# A helical minibinder against a DjlA N-terminal domain protein

A phenylalanine on a loop between helices marks one end of the binding site on this target, a co-chaperone DjlA N-terminal domain-containing protein from Alphaproteobacteria. From there, a largely nonpolar helical surface runs toward a patch of acidic side chains. All structures and binding effects described here are computed, and none has been measured.

Target sequence: MIAFLKSLLSDESDKAAVSLPNEERVATAALLVEAALSDNDFQDVERDAITAVLVRHYGISDADAREVVHQAEIAHAESEQLFYFTRTIKDSFPFESRVQMIEMLWEIAYADGKLSKFEANLVRRIAGLIYVSDRDRGDARKRVMARLGIKED

Starting binder sequence: SREERERGRANAERLYQAMMPRRGEFANILDPQPAFSIIFSVLISIAAELRAAGYRIPDSLFIQVLLRVLADYGGRLKELEREAAEANQ

The two are predicted to dock like this:
Amino acid sequence: MIAFLKSLLSDESDKAAVSLPNEERVATAALLVEAALSDNDFQDVERDAITAVLVRHYGISDADAREVVHQAEIAHAESEQLFYFTRTIKDSFPFESRVQMIEMLWEIAYADGKLSKFEANLVRRIAGLIYVSDRDRGDARKRVMARLGIKED
Amino acid sequence: SREERERGRANAERLYQAMMPRRGEFANILDPQPAFSIIFSVLISIAAELRAAGYRIPDSLFIQVLLRVLADYGGRLKELEREAAEANQ
């Protein structure tokens, strides 16, 4: 969850480059880090335990596993920010304003006249976090497409 | 890469900080719908200026900052509502 959201938010700047262990390893480490962070502190003993699991499970070096854990810790911190933002929005904005926000996200996603899978997934996940139903999200998408003159394939 | 993520975080902060002088245009509006429209319009304009200046502001980064600014306003709105309730006591 955490690493997936981070990937969606940051991926557009460098889709062609491969410079880290694969996303599955980072996602697995992020889940383990989240499980270990019940008190908002991440201790060396917990980091070492997660590192050892990654070394055993993926057969990678200790150094590579530590880098994966480091990237997972960053992803966790960024996901905590996203969760704070979306929870605050859910609690502070009435339903109609939250639907309007989803419409504006659809407008961003359709800025070049086409919708990527990444953008559609991002809007869907944000809508879930701010309690905009699948139906309301879909209706908002249709309203934006009509406003922009975009037809479905 | 680590460098690309660091650049992305720096550009997100640049966009967020550029929004800060414009907070007065929406921070005291009690109706969130006009406030949201102002936030979106101003942030779009600032992002366009930064992109024209050569900063990489992909849509995912813009959305991240938009959520942050909306959350800031949401917290401010709660403060305004609390202050109004206390003044009526």

The 89-residue binder lays its second and third helices against the nonpolar surface, while its first helix makes polar contacts alongside. Each mutant is made from and compared with the incumbent, the best design so far. Mutations are always in the binder.

## The loop and its neighboring helix

Tyr73Leu replaces an aromatic residue in the binder's third helix that rests against the target's loop phenylalanine, Phe93. Predicted affinity is far lower. The mutant cannot be placed reliably on the target, so its contacts are unknown, but leucine may be a poor substitute for a broad ring beside Phe93.

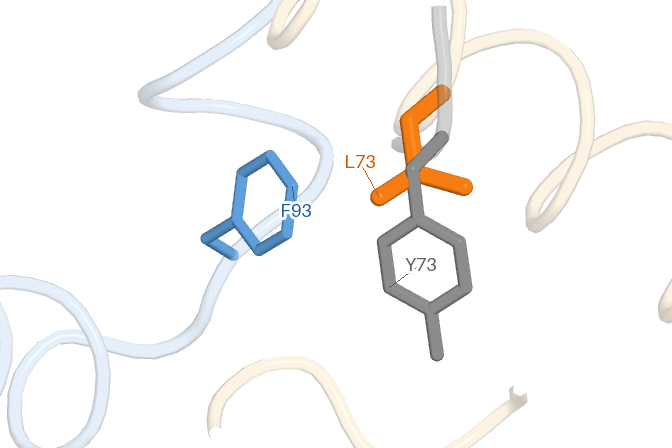
Tyr73Leu beside target Phe93, with the old side chain in gray, the new one in orange and the target in blue. Here and below, any dashes link polar atoms that lie close in one sampled model; some don't hold up in repeat predictions, and the text doesn't count them.

Pro32Asn alters another partner of target Phe93, this time in the binder's second helix. Computed binding goes down sharply, and no dependable arrangement of the complex emerges. Proline offers a nonpolar ring and a constrained backbone, and the polar, more flexible asparagine probably gives up both advantages.

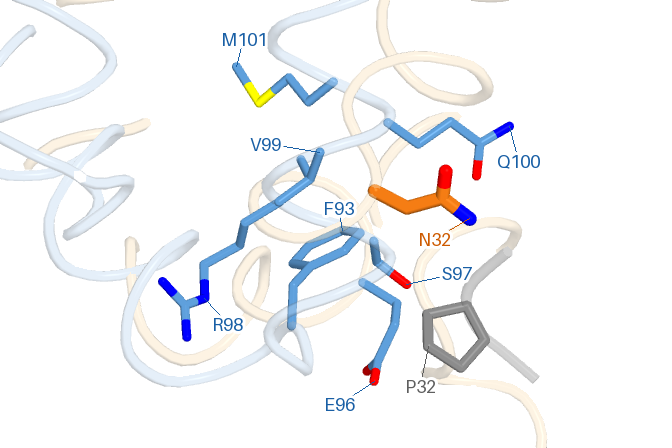
Pro32Asn laid onto the incumbent's pose, near target Phe93, Ser97, Gln100 and Met101.

Next door, Gln33Ser shortens a side chain that only grazes target Gln100. The mutant is expected to be a much weaker binder, and its position on the target is uncertain. So slight an original contact does not explain so large a loss.

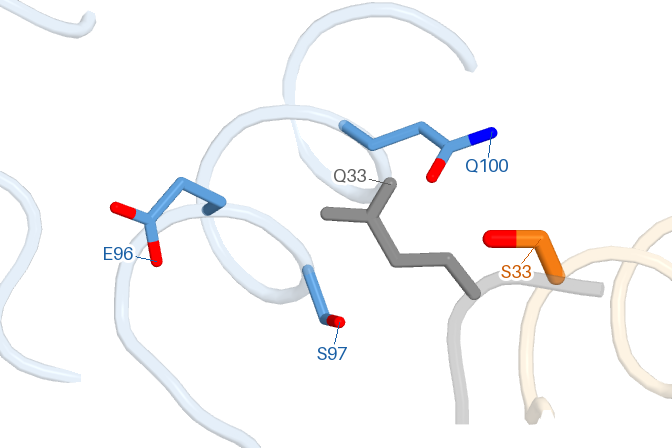
Gln33Ser superimposed on the incumbent's pose, with target Glu96, Ser97 and Gln100.

## The Phe85 face of the target and its polar flank

Arg68Glu reverses the charge of a third-helix residue that lies against target Phe85. The mutation is predicted to destabilize the complex severely, leaving no trustworthy binding geometry. Arginine's long chain and flat cationic tip generally suit an aromatic neighbor, and a shorter, negative glutamate plausibly does not.

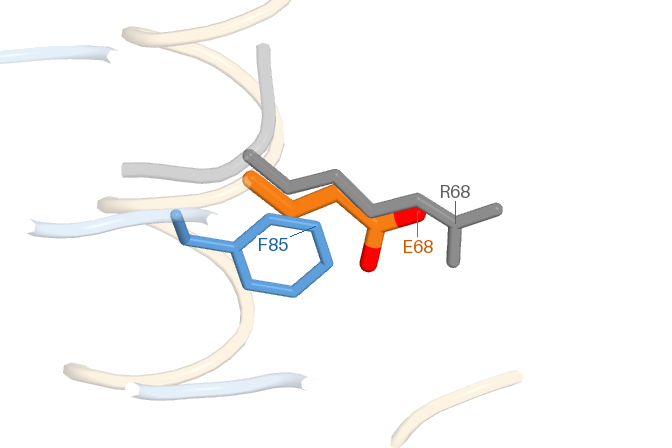
Arg68Glu next to target Phe85.

In the first helix, Arg2Asn removes an arginine that forms a salt bridge with target Glu67. Predicted affinity is essentially unchanged, and the starting design remains the incumbent. The asparagine merely brushes target Gln71, which suggests that the bridge contributes little, as is common for ion pairs near a chain end.

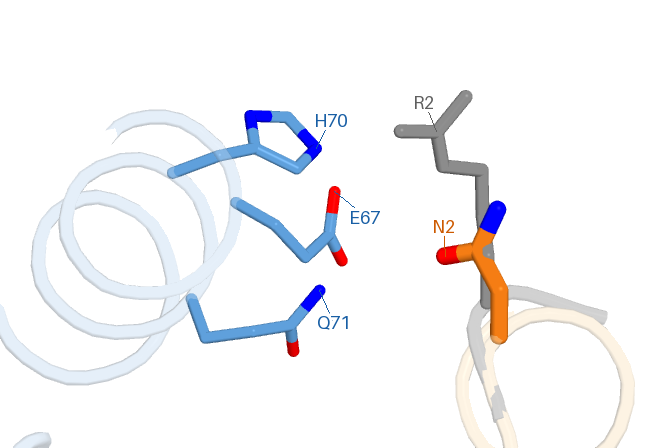
Arg2Asn with target Glu67, His70 and Gln71.

Leu67Val trims a third-helix side chain that nestles against target Ile89 and Ile126. This is predicted to be very harmful, and the binder no longer has a well-defined placement. Valine probably falls short of these nonpolar partners, and its branching near the backbone is also less favorable in a helix.

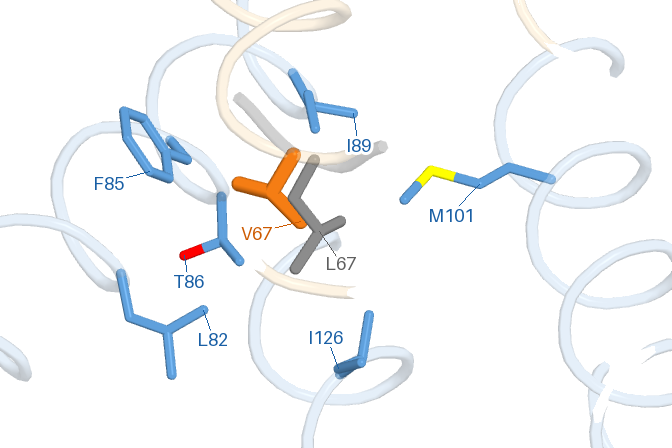
Leu67Val laid onto the incumbent's pose, among target Leu82, Phe85, Ile89 and Ile126.

One turn along, Ala71Leu enlarges a residue whose methyl group meets target Phe85 and Thr88. Computed binding goes down steeply. There is no reliable complex to inspect, but the helices may approach too closely here to admit a leucine. The starting design is still the incumbent.

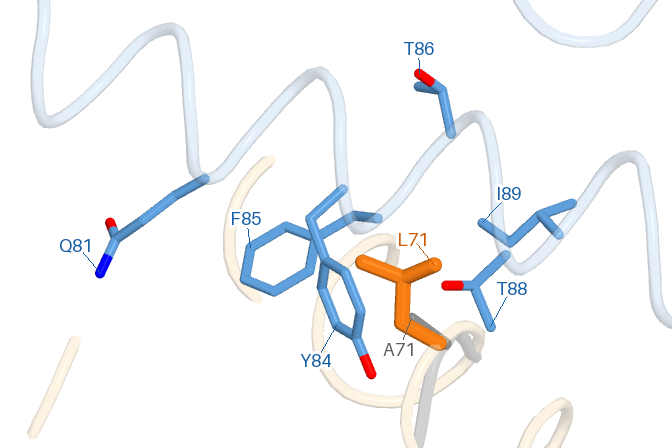
Ala71Leu overlaid on the incumbent's pose, with target Tyr84, Phe85, Thr88 and Ile89.

## The target's acidic patch and Ile108

Asp59Lys reverses a charge in the third helix, where the binder's aspartate sits close to the likewise negative target Glu119. Predicted affinity is far higher, and this mutant becomes the incumbent. The lysine forms salt bridges with target Asp112 and Glu119, donates a hydrogen bond to the backbone of Ala109, and lies along Ile108, Ala109 and Glu119.

The binder also shifts on the target: its Phe40 now touches target Glu107, its Arg56 pairs with target Asp11, and its Leu66 reaches target Met104. Turning repulsion into attraction is the likely main cause, though the contacts that come with the shift may contribute.

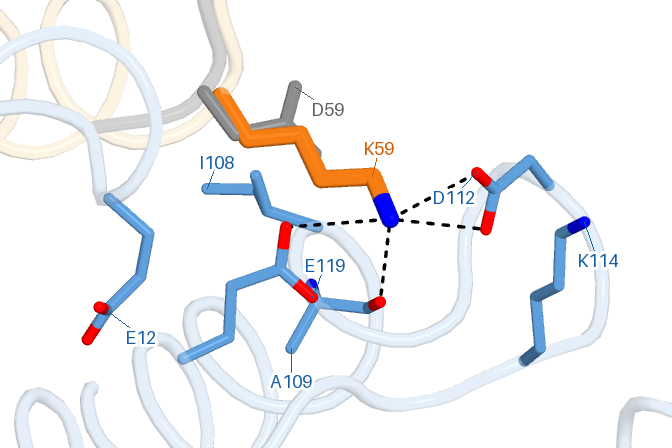
Asp59Lys with target Ile108, Ala109, Asp112, Lys114 and Glu119.

With Lys59 in place, Phe62Leu exchanges a ring that leans on target Ile108 for a smaller aliphatic group. The mutation is predicted to stabilize the complex and is carried forward in the new incumbent. Leucine keeps the Ile108 contact, while binder Lys59 gains a hydrogen bond to the backbone of target Lys114 and binder Arg56 loses its bridge to target Asp11. The smaller side chain may let Lys59 settle more closely against the target.

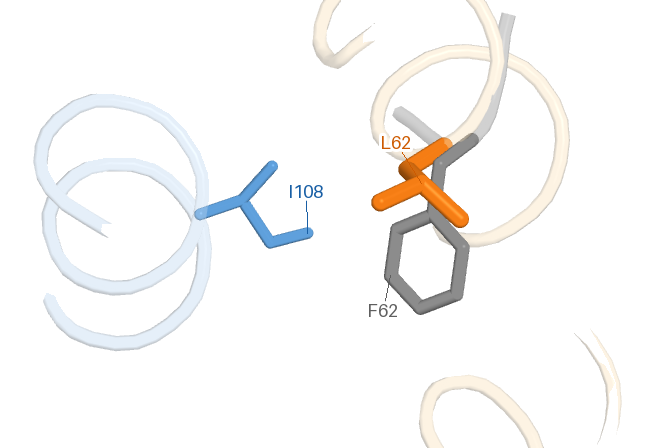
Phe62Leu against target Ile108.

## The margins of the nonpolar surface

Gln33Ser now appears in the Asp59Lys + Phe62Leu background, where the glutamine still makes only glancing contact with target Gln100. This time it is predicted to be harmless, though it brings no gain and is not kept. Residue 33 makes a backbone hydrogen bond to Gln100. The contrast with its earlier result suggests that a better-anchored binder can absorb a change that the starting design cannot.

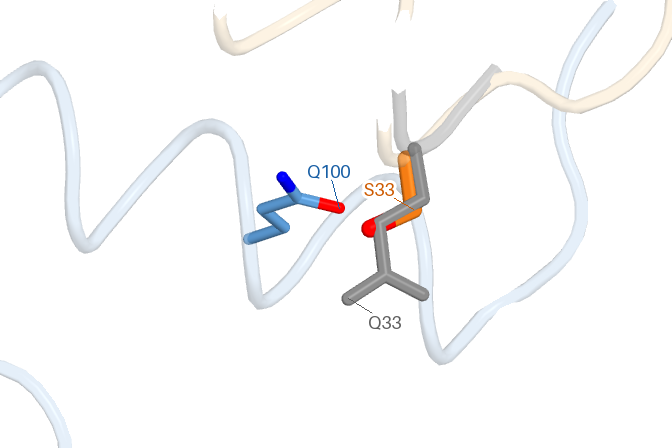
Gln33Ser beside target Gln100.

Gln33Thr puts a branched hydroxyl side chain in place of the same lightly engaged glutamine. Computed binding holds steady, and the incumbent stays. The backbone hydrogen bond to target Gln100 appears again, consistent with the side chain itself doing little.

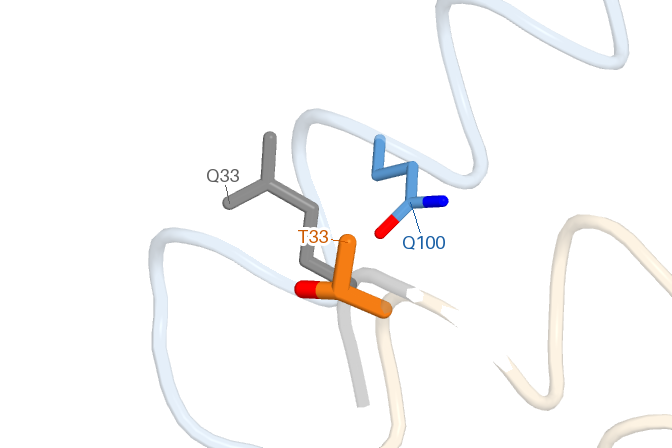
Gln33Thr beside target Gln100.

At the other end of the site, Ser60Val replaces a small polar residue that touches target Phe118. The mutant is expected to bind about as well as the incumbent and is not adopted. Valine contacts target Leu122 instead, so it may simply trade one modest contact for another.

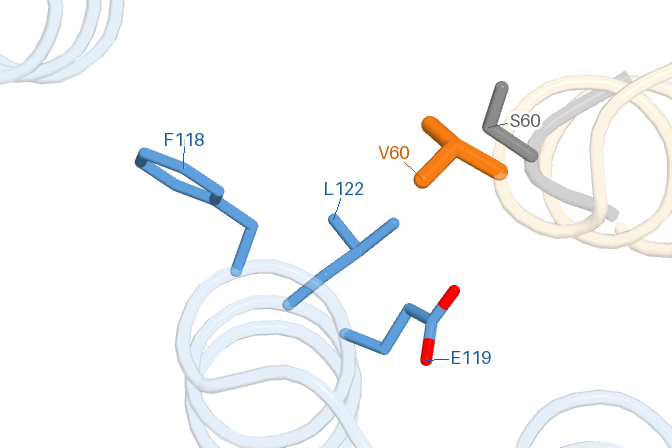
Ser60Val with target Phe118, Glu119 and Leu122.

## The third helix over target Phe85 and Ile89

Ala71Ser adds a hydroxyl to the binder methyl group that faces target Phe85 and Thr88. Predicted affinity stays about level, and alanine is retained. Serine keeps the same partners. Taken with Ala71Leu, this suggests that size matters more than polarity here, although the two mutations are made in different backgrounds.

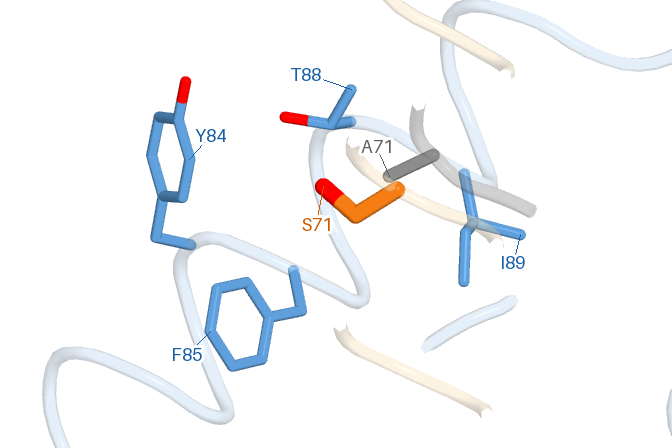
Ala71Ser among target Tyr84, Phe85, Thr88 and Ile89.

Leu67Ala cuts back a leucine that, in the incumbent's pose, sits against target Phe85 and Ile126. The mutant is expected to be a weaker binder. Alanine only skims target Leu82, Phe85 and Ile89, and added contacts from binder Lys59 to target Asp112 and from binder Leu66 to target Leu105 do not compensate. As with valine, a shorter side chain probably leaves nonpolar space unfilled.

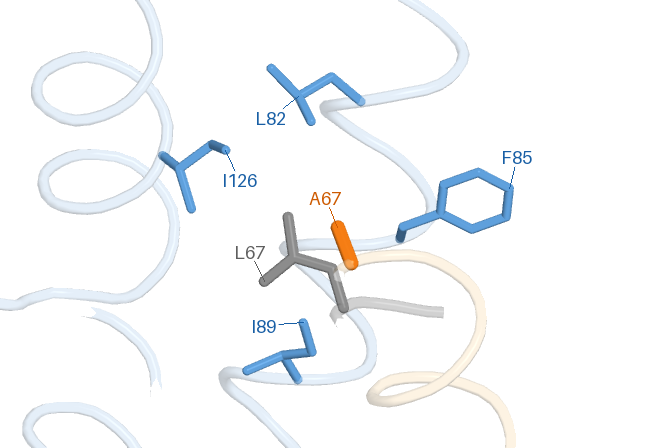
Leu67Ala with target Leu82, Phe85, Ile89 and Ile126.

## Polar contacts at target Gln100 and Glu119

Gln33His introduces an imidazole ring where the binder's glutamine just reaches target Gln100. The change is predicted to be neutral and is not carried forward. Histidine rests against Gln100 in addition to making the backbone hydrogen bond, but the extra contact appears to be worth little.

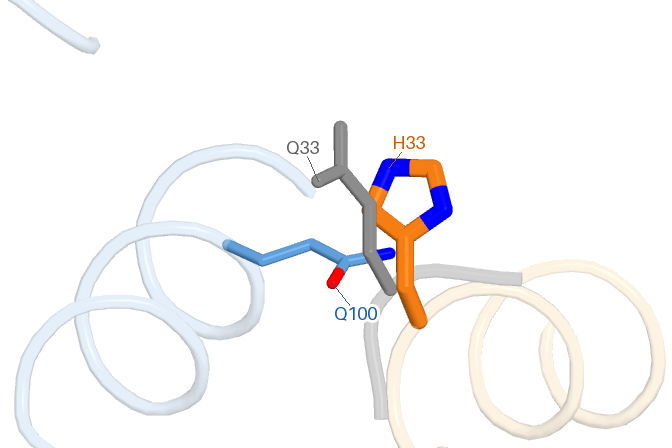
Gln33His next to target Gln100.

Lys59Trp replaces the lysine that bridges to target Asp112 and Glu119, hydrogen bonds to the backbone of Ala109 and Lys114, and runs past Ile108. Computed binding goes down by a wide margin, so lysine stays. Tryptophan lies against target Phe118, Glu119 and Leu122 and hydrogen bonds to Glu119, but it cannot form salt bridges.

Nearby, binder Ser60 and Ile63 lose touch with target Phe118 and Leu122, respectively, perhaps displaced by the bulky ring. Farther off, binder Gln33 gains a backbone hydrogen bond to target Gln100, and binder Leu70 meets target Met104. Since both aspartate and tryptophan fare much worse than lysine, this position seems to call for a slender, positively charged side chain.

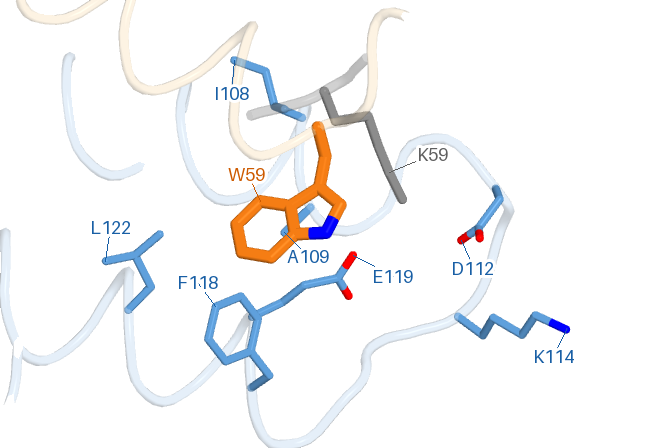
Lys59Trp with target Asp112, Lys114, Phe118, Glu119 and Leu122.

## The target's central methionines

Leu70Phe enlarges a third-helix residue in contact with target Ile89 and Met101. The predicted stability of the complex is about the same, and the incumbent keeps its leucine. Phenylalanine holds the same partners, while binder Leu66 loses contact with target Met104 and binder Gln33 gains the backbone hydrogen bond to target Gln100. The flexible methionines may make room for the ring without gaining anything from it.

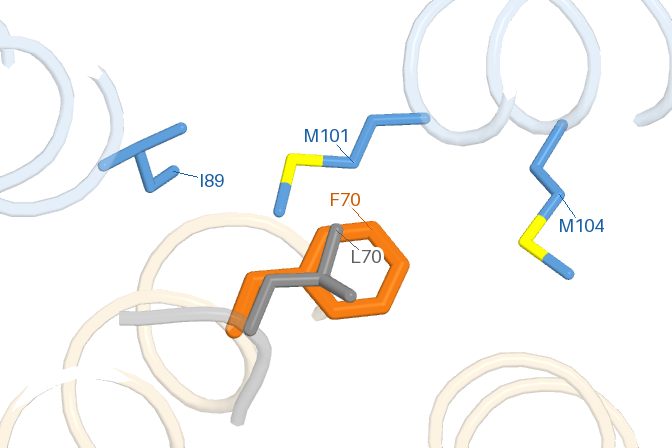
Leu70Phe with target Ile89, Met101 and Met104.

Leu70Tyr replaces the same leucine, beside target Ile89 and Met101, with a hydroxyl-bearing ring. Predicted affinity is lower. Tyrosine touches those residues and also target Met104, and the changes at binder Leu66 and Gln33 match those seen with phenylalanine. That comparison points to the hydroxyl, which is probably costly to bury among nonpolar side chains.

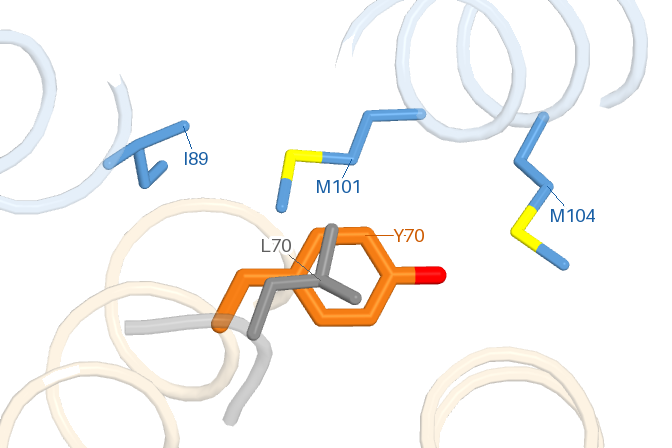
Leu70Tyr with target Ile89, Met101 and Met104.

## The interface as a whole

The best design in the series is Asp59Lys + Phe62Leu. Its predicted affinity is far higher than that of the starting design, and its interface is modelled with confidence.

Final binder sequence: SREERERGRANAERLYQAMMPRRGEFANILDPQPAFSIIFSVLISIAAELRAAGYRIPKSLLIQVLLRVLADYGGRLKELEREAAEANQ

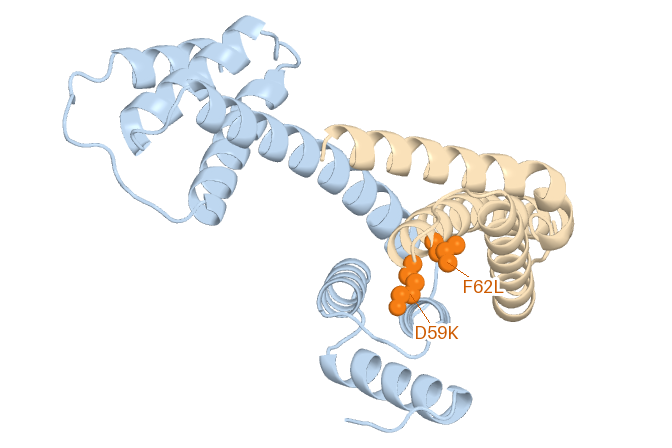
The final complex, with the target in pale blue, the binder in pale orange and the side chains from Asp59Lys + Phe62Leu as orange spheres.

The predictions favor a binder that combines a close nonpolar fit with a positive charge at the target's acidic patch. Lysine at binder position 59 supplies that charge to target Asp112 and Glu119, and alongside it leucine is preferred to phenylalanine at position 62. Farther along the helix, position 67 needs the reach of leucine, position 70 accepts leucine or phenylalanine, and position 71 appears to need a small residue such as alanine or serine.

Binder Pro32 and Tyr73 against target Phe93, and binder Arg68 against target Phe85, are worth keeping, although each case rests on a single substitution in the starting design. Binder Phe36, Phe40, Ile63 and Leu66 also cover the nonpolar surface but are untested. Position 2 tolerates asparagine in the starting design, while positions 33 and 60 tolerate the changes tried once Lys59 and Leu62 are present.

The predictions argue against an acidic or bulky aromatic residue at binder position 59, an acidic one at 68, a shortened side chain at 67, a ring hydroxyl at 70 and a large side chain at 71.